The target is the sporulation protein YqfC from Halobacteroidaceae: MSQDREFIEELKNKFAELFEMPKDTVLDAPRISMVGNMELTLENHRGIIEYTEDQVRIRINSGQVVISGAELIIADLTKQTVNIKGQIIDISFKF

The starting binder is a nanobody of 113 residues: EVQLVESGGGVVQPGGSLRLSCVASRIDISDLDMAWYRQTPGNQRDWLATITSKDDIEYADSVKGRFTVSRDNAKNTVYLQMNSLRPEDTALYYCRDILEKYWGQGTLVTVSS

Modelled complex:
Amino acid sequence: MSQDREFIEELKNKFAELFEMPKDTVLDAPRISMVGNMELTLENHRGIIEYTEDQVRIRINSGQVVISGAELIIADLTKQTVNIKGQIIDISFKF
Amino acid sequence: EVQLVESGGGVVQPGGSLRLSCVASRIDISDLDMAWYRQTPGNQRDWLATITSKDDIEYADSVKGRFTVSRDNAKNTVYLQMNSLRPEDTALYYCRDILEKYWGQGTLVTVSS
């Protein structure tokens, strides 16, 4: 059991290299949480691409998250977290 | 107090090319994420392209392959190179820092045969 743990970690690293999958991609997935349709938090973003009252477009490691609605504002923005408030109508992903 | 001025628009035939410029003053674009938009009468502004402060670039599907965004931080300028222009590209073109809520006057591009 415990000795297999070290082997499994080595195997995961080899699989990541064999499939050309960066380790950070697996650990750096975007996480969305919402309070109703009025507030959305996206963690592990890669930057804001577009921001208007009707649409916020956010880069993630696998593509984009597009948030559509009305009276949208970015209420907080850090390197890894964006908080959006307003009337959220649609959330879509573009790969 | 105008911080961003678009220019370079004009009248071209289909298939032609134009290069738009967006010159910033009193702000330093090197730390800003800059975007181009366009607008036709009676419609919302459409996002076209973004170039980040780290020179990562995203394009809207409608212009990918035909338009190229770039920046020259030494000249405090963002460019939009538009190739293979079509009549549907006729619009007012705007640049801005994506976090700003104000729009400039834009520069008019007319593509007609």

The site includes the target's loop residues His45 to Ile48 and Lys79, along with strand residues Ile49, Glu50, Tyr51, Arg57, Arg59, Gln64, Ile74 and Leu77. It offers hydrophobic side chains, exposed backbone and several positive charges. Both chains are numbered sequentially, without an antibody numbering scheme. All structures and binding outcomes here come from computer prediction, not from measurement. Each design is made from, and compared with, the best one so far, called the reference.

What does E58R, in CDR2, do to the starting design? It is predicted to diminish binding. The nanobody's Glu58 forms a salt bridge with target Arg59, hydrogen-bonds to target Gln64 and rests against target Ile49. With arginine there, no reliable pose emerges, plausibly because one positive charge now faces another.

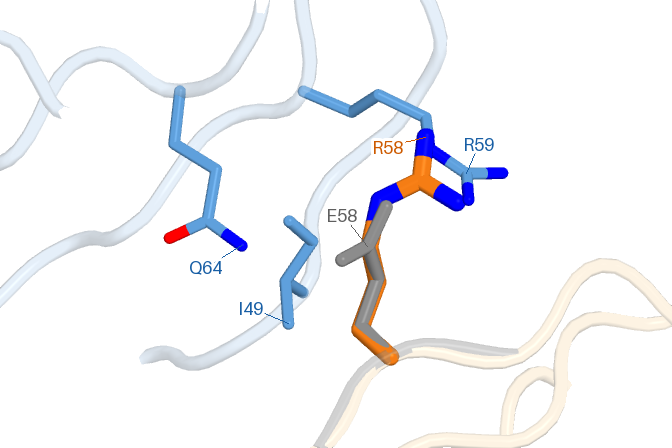
E58R near target Ile49, Arg59 and Gln64, with the variant overlaid on the earlier pose; the old side chain is gray, the new one orange and the target's residues blue. Dashes in these pictures mark polar contacts in a single prediction; the text follows the consensus of the predictions, so the two can differ.

How does T50V+I57L+K101S, spanning CDR2 and CDR3, compare? It ranks lower, and its placement is uncertain. In the reference, Ile57 only grazes target Arg59 and Lys101 has no lasting contact, but Thr50 hydrogen-bonds to the backbone of target Ile49. Valine has threonine's shape without its hydroxyl, making that bond the natural suspect, though no replacement can be singled out.

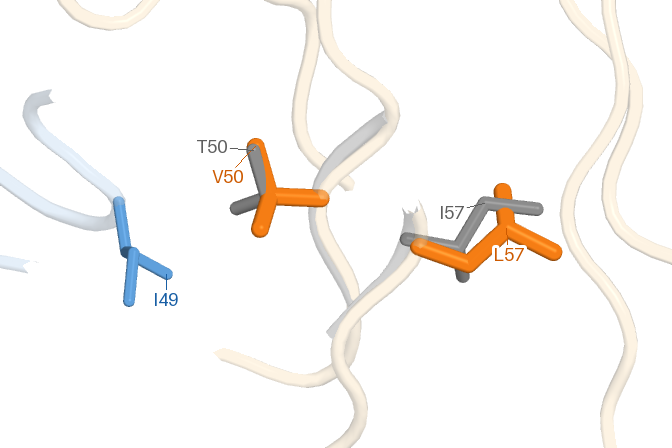
T50V and I57L with target Ile49, superimposed on the earlier pose.

What about T50W alone? Predicted affinity falls. The nanobody's Thr50 both packs against target Ile49 and bonds to its backbone, and the tryptophan design finds no dependable pose. A large double ring probably cannot fit where a small polar side chain reaches the target's main chain.

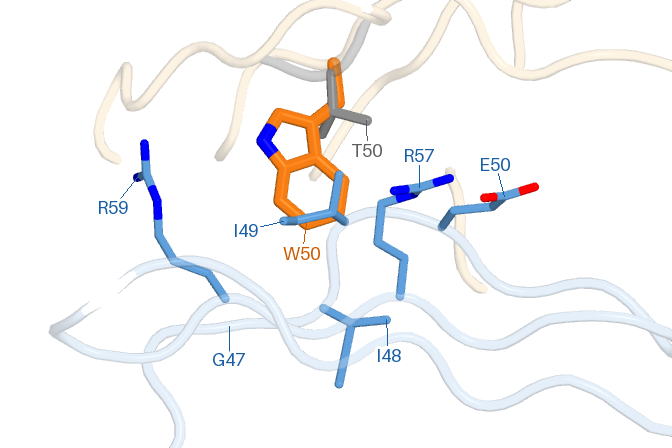
T50W overlaid on the earlier pose, with target Gly47 to Glu50, Arg57 and Arg59.

And if tryptophan goes into CDR3, as I98W? This is expected to hurt. The nanobody's Ile98 lies against target Ile48 and Ile49, whereas the new design cannot be placed with confidence. Both side chains are hydrophobic, so bulk or shape is the likelier problem.

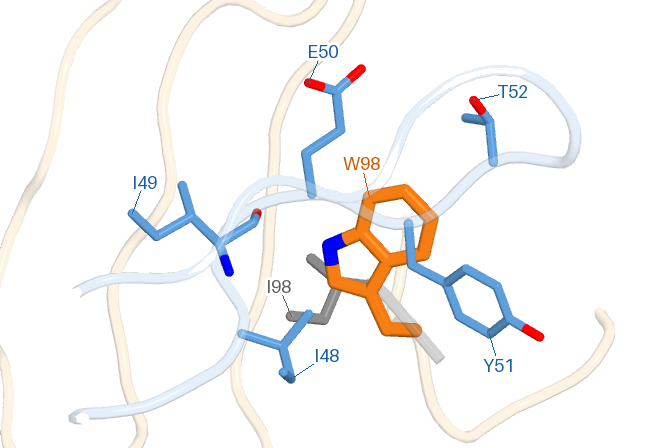
I98W on the earlier pose, beside target Ile48 to Thr52.

Where does I57P+E58T+I98M stand? It ranks below the reference, without a settled pose. Threonine cannot supply Glu58's salt bridge to target Arg59, proline constrains the CDR2 backbone, and methionine puts a longer, more flexible chain by target Ile48 and Ile49. Any of these could contribute.

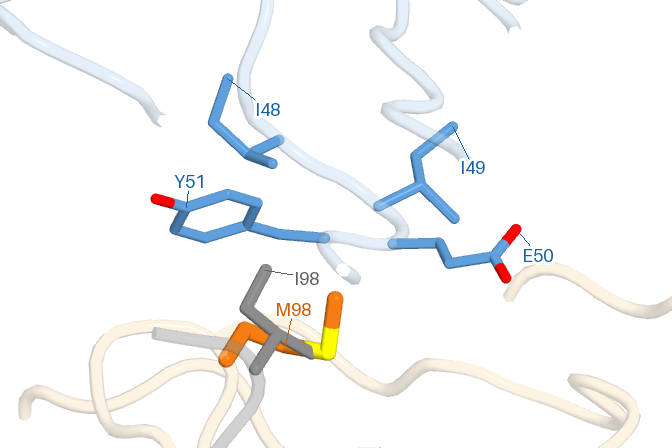
I98M superimposed on the earlier pose, with target Ile48 to Tyr51.

What follows from I98V alone? It is predicted to boost binding greatly, and this design becomes the reference. Val98 keeps isoleucine's contacts with target Ile48 and Ile49 and adds target Glu50. In CDR1, Asp33 now meets target Gly47 and Ile48 and hydrogen-bonds to the latter's backbone. Some contacts go, including Arg96's bond to the backbone of target Tyr51 and Tyr37's packing on target Glu50. Being one carbon smaller may let valine seat the nanobody closer to the target loop.

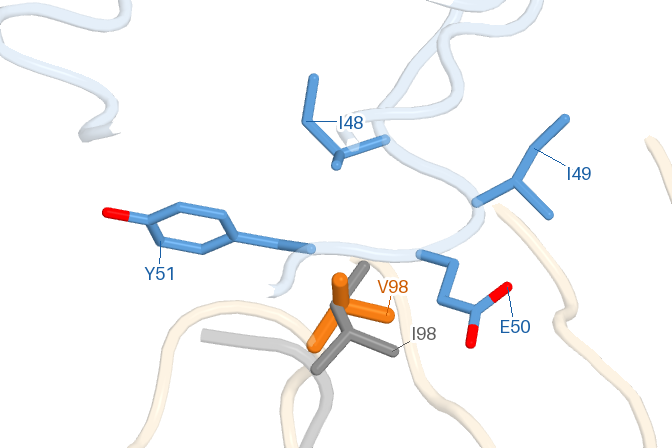
I98V with target Ile48 to Tyr51.

How does T50P+D56Q+V98D fare? Predicted affinity falls sharply, and no convincing pose remains. Proline lacks Thr50's hydroxyl, and glutamine lacks the charge with which Asp56 pairs with target Arg46 and Arg59. Aspartate at 98 would sit by the target's isoleucines and acidic Glu50. Each is a plausible liability, and their shares are unknown.

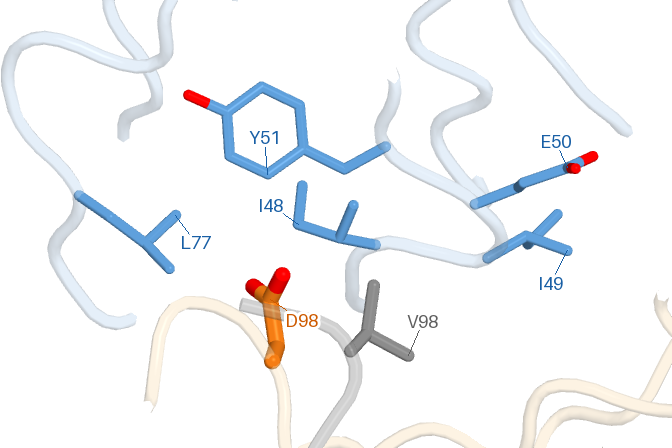
V98D overlaid on the earlier pose, with target Ile48 to Tyr51 and Leu77.

What happens with K54R+D56Y+V98D? The design ranks far lower and has no trustworthy placement. Lys54, which leans on target Arg46, gives way to another positive residue. Asp56 again loses the charge behind its salt bridges, and an acid again takes Val98's largely hydrophobic spot. Those shared features suggest a common cause without isolating one.

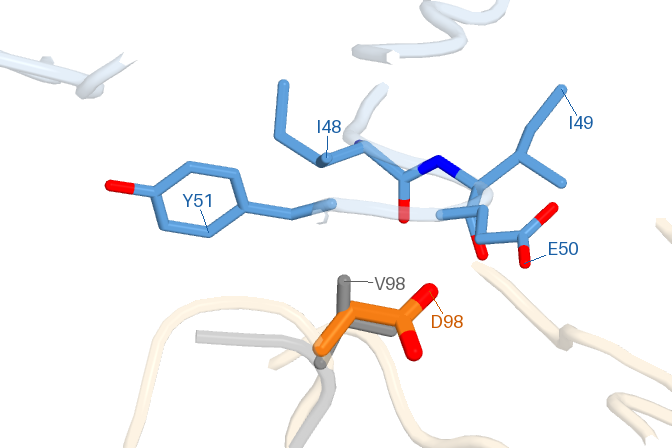
V98D on the earlier pose, next to target Ile48 to Tyr51.

What is the effect of D56Q+E58Y+L99V? It is expected to hurt badly, and the pose is unresolved. Both CDR2 acids that pair with target Arg59 become neutral, which probably leaves that arginine poorly matched. In CDR3, Leu99, which packs against target Ile48, Tyr51 and Leu77, is shortened as well, so charge may not be the whole explanation.

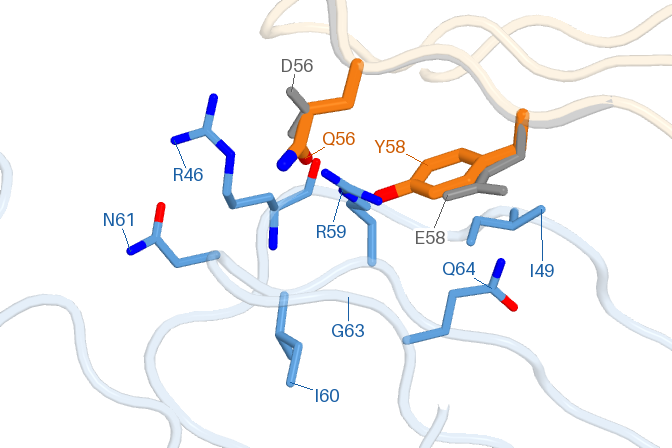
E58Y and D56Q superimposed on the earlier pose, with target residues including Arg46, Ile49, Arg59 and Gln64.

What does L99V do by itself? The modelled interface deteriorates severely. In place of leucine's packing, Val99 merely brushes target Ile74 and Leu77. The pose shifts, and Asp56 loses its salt bridge to target Arg59. In this reference, leucine's reach appears to help hold the nanobody in position.

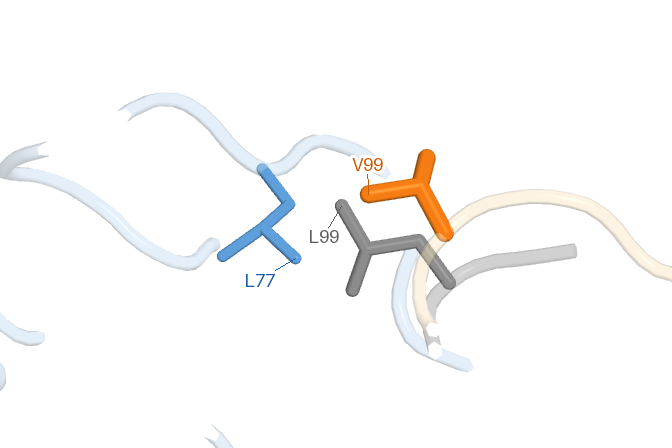
L99V by target Leu77, with the old binder overlaid on the new pose.

Back in CDR2, how does T50I compare? It ranks much lower, with no reliable pose. Isoleucine is branched like Thr50 and might seem a good partner for target Ile49, but it is larger and its side chain cannot bond to that residue's backbone. Hydrophobic character alone seems insufficient here.

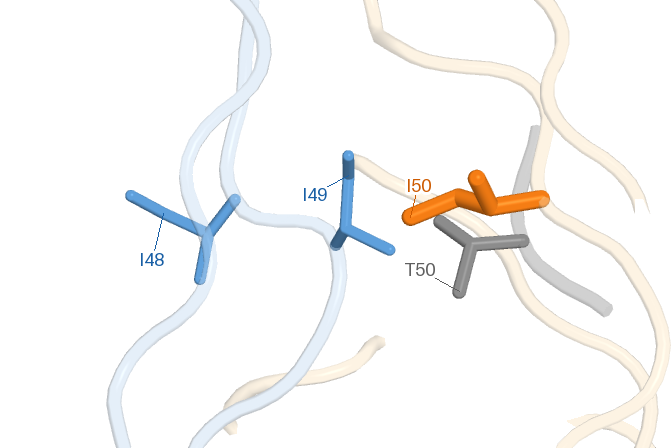
T50I with target Ile48 and Ile49.

What comes of V98L? Predicted affinity drops. Leu98 still touches target Ile48 and Ile49 but loses valine's contact with target Glu50, and new packing of Asp56 against target Arg46 does not compensate. Together with the isoleucine and tryptophan results, this suggests that position 98 suits a compact side chain.

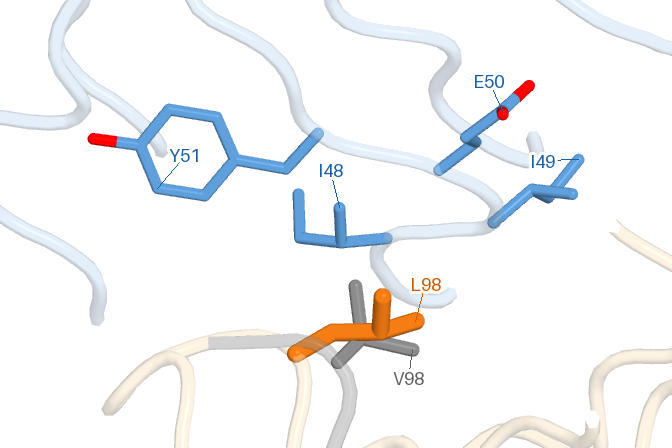
V98L with target Ile48 to Tyr51.

What does K54F, in CDR2, bring? The modelled interface improves, and this design is the new reference. Lys54 touches only target Arg46. Phe54 packs against both target Arg46 and Lys79, and its backbone hydrogen-bonds to that arginine. A neutral ring can lie along these long side chains without the repulsion a lysine would feel, which may explain the gain. Elsewhere, Asp56 gains packing on target Arg46, while Leu99 loses touch with target Leu77.

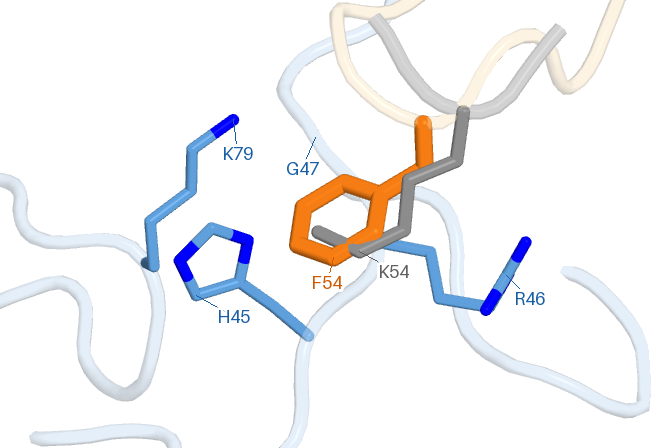
K54F with target His45, Arg46, Gly47 and Lys79.

How does L32Q+D33N+L99V, in CDR1 and CDR3, turn out? It is predicted to boost binding, and all three replacements carry forward into the reference. Neither residue at 32 makes a steady contact, and Asn33 keeps aspartate's packing and its bond to the backbone of target Ile48. Val99 meets target Ile48 and Leu77, where Leu99 had been left with only target Tyr51. Phe54 extends onto target His45 and Gly47 and Tyr37 bonds to target Glu50, though Val98 leaves target Ile49.

No one replacement earns the credit. Since L99V alone ranks far lower in the earlier reference, its effect seems to depend on the surrounding sequence.

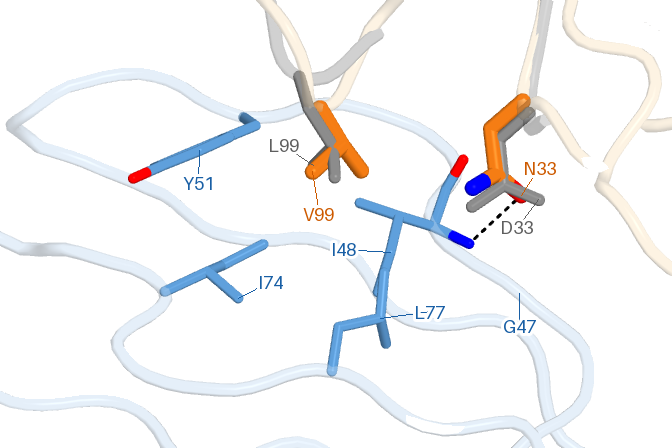
D33N and L99V with target Gly47, Ile48, Tyr51, Ile74 and Leu77.

What if another aromatic enters CDR2, through S53Y? The design ranks lower. Ser53 hardly reaches target Gly47, while Tyr53 packs against target His45, Gly47 and Lys79 and bonds to the lysine's backbone. But Phe54 loses contact with those same residues. The rings appear to compete for one surface, so the new contacts come at a neighbor's expense.

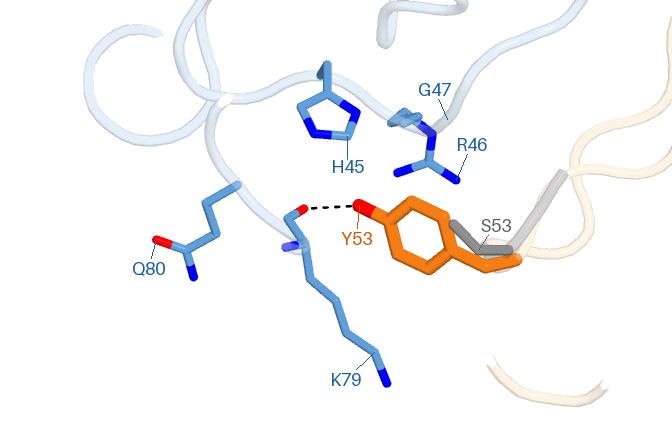
S53Y with target His45 to Gly47, Lys79 and Gln80.

Where does T52I+F54N+V99L land? It is predicted to diminish binding greatly. In the reference, Thr52 bonds to the backbone of target Arg46 and Phe54 covers the adjoining loop, but Ile52 and Asn54 only skim target Arg59. Asn33 also loses its packing on target Ile48. New bonds from Gln44 to target Asp54 and from Arg96 to target Tyr51 do not make up for this. Leu99 keeps valine's partners, which points toward the CDR2 replacements without proving it.

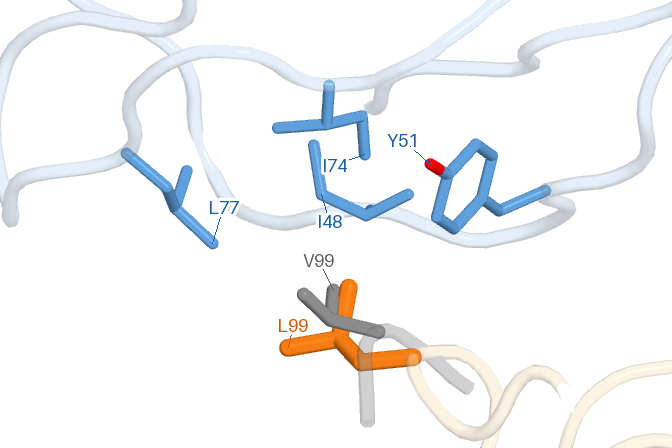
V99L with target Ile48, Tyr51, Ile74 and Leu77.

How about T52N+E58A+V98E? Predicted affinity falls steeply, and the nanobody has no well-defined placement. Alanine cannot make Glu58's salt bridge to target Arg59 or its bond to target Gln64. Glutamate at 98 would approach target Glu50, and asparagine may not reproduce Thr52's backbone bond. The design cannot tell these possible costs apart.

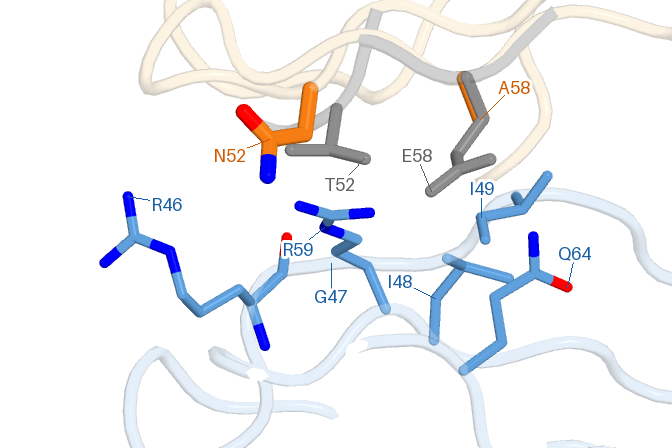
E58A and T52N overlaid on the earlier pose, with target Arg46 to Ile49, Arg59 and Gln64.

What results from T50Q? The modelled interface deteriorates markedly. Gln50 still packs against target Ile49 but makes no bond to its backbone. The framework loosens too: Tyr37 loses its bond to target Glu50, and Trp47 parts from target Glu50 and Arg57. Polarity alone evidently falls short, and threonine probably works by presenting a hydroxyl on a short side chain.

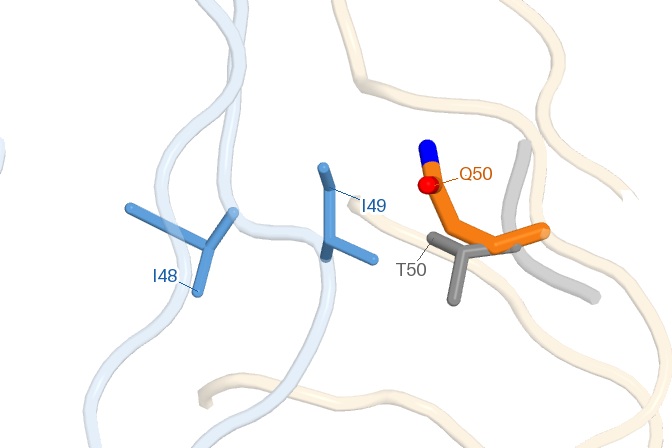
T50Q with target Ile48 and Ile49.

What does T50V+F54R+D56T do? It is expected to hurt considerably, and no credible pose is found. The design drops Thr50's hydroxyl, swaps Phe54 for a positive charge beside target Arg46 and Lys79, and removes the acid with which Asp56 pairs with target Arg46 and Arg59. All are plausible causes, and the reference stands.

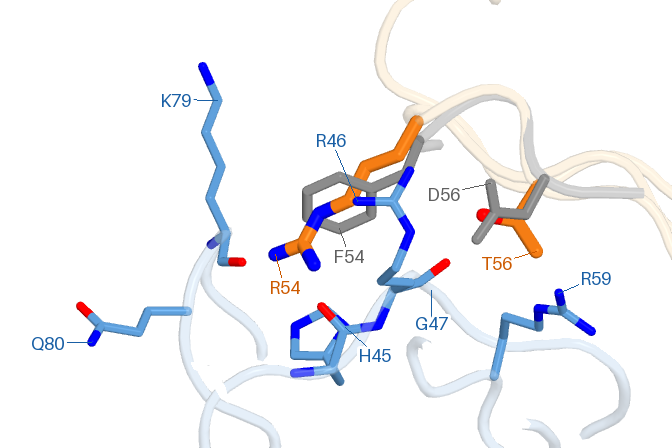
F54R and D56T on the earlier pose, with target His45 to Gly47, Arg59, Lys79 and Gln80.

The best design overall carries L32Q+D33N+K54F+I98V+L99V. It ranks far above the start, and its interface is predicted with confidence.

Its sequence is: EVQLVESGGGVVQPGGSLRLSCVASRIDISDQNMAWYRQTPGNQRDWLATITSFDDIEYADSVKGRFTVSRDNAKNTVYLQMNSLRPEDTALYYCRDVVEKYWGQGTLVTVSS

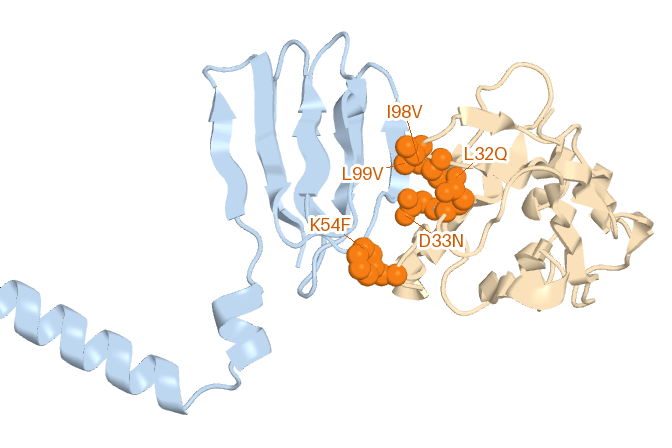
The final complex, with the target pale blue, the binder pale orange and the side chains that differ from the start as orange spheres.

The predictions favor a nanobody that fits closely along the target from His45 to Tyr51. Short polar side chains at 33, 50 and 52 bond to the target backbone at Ile48, Ile49 and Arg46, respectively, and Thr50 outranks every alternative tried. Acids at 56 and 58 complement target Arg46 and Arg59, although only position 58 is tested alone. Phenylalanine at 54 covers the target loop and Lys79. In CDR3, compact valine is preferred at 98, while 99 suits an aliphatic residue that reaches target Ile48 and Leu77, leucine or valine depending on context. Framework Tyr37 and Trp47 complete the interface around target Glu50, and Lys101 rests on target Tyr51.

The same predictions argue against larger or hydroxyl-free side chains at 50, extra bulk at 98, a ring at 53 that competes with Phe54, and positive charge facing the target's arginines. Acids at 98 and neutral residues at 56 also look unfavorable, though that evidence comes only from combined replacements.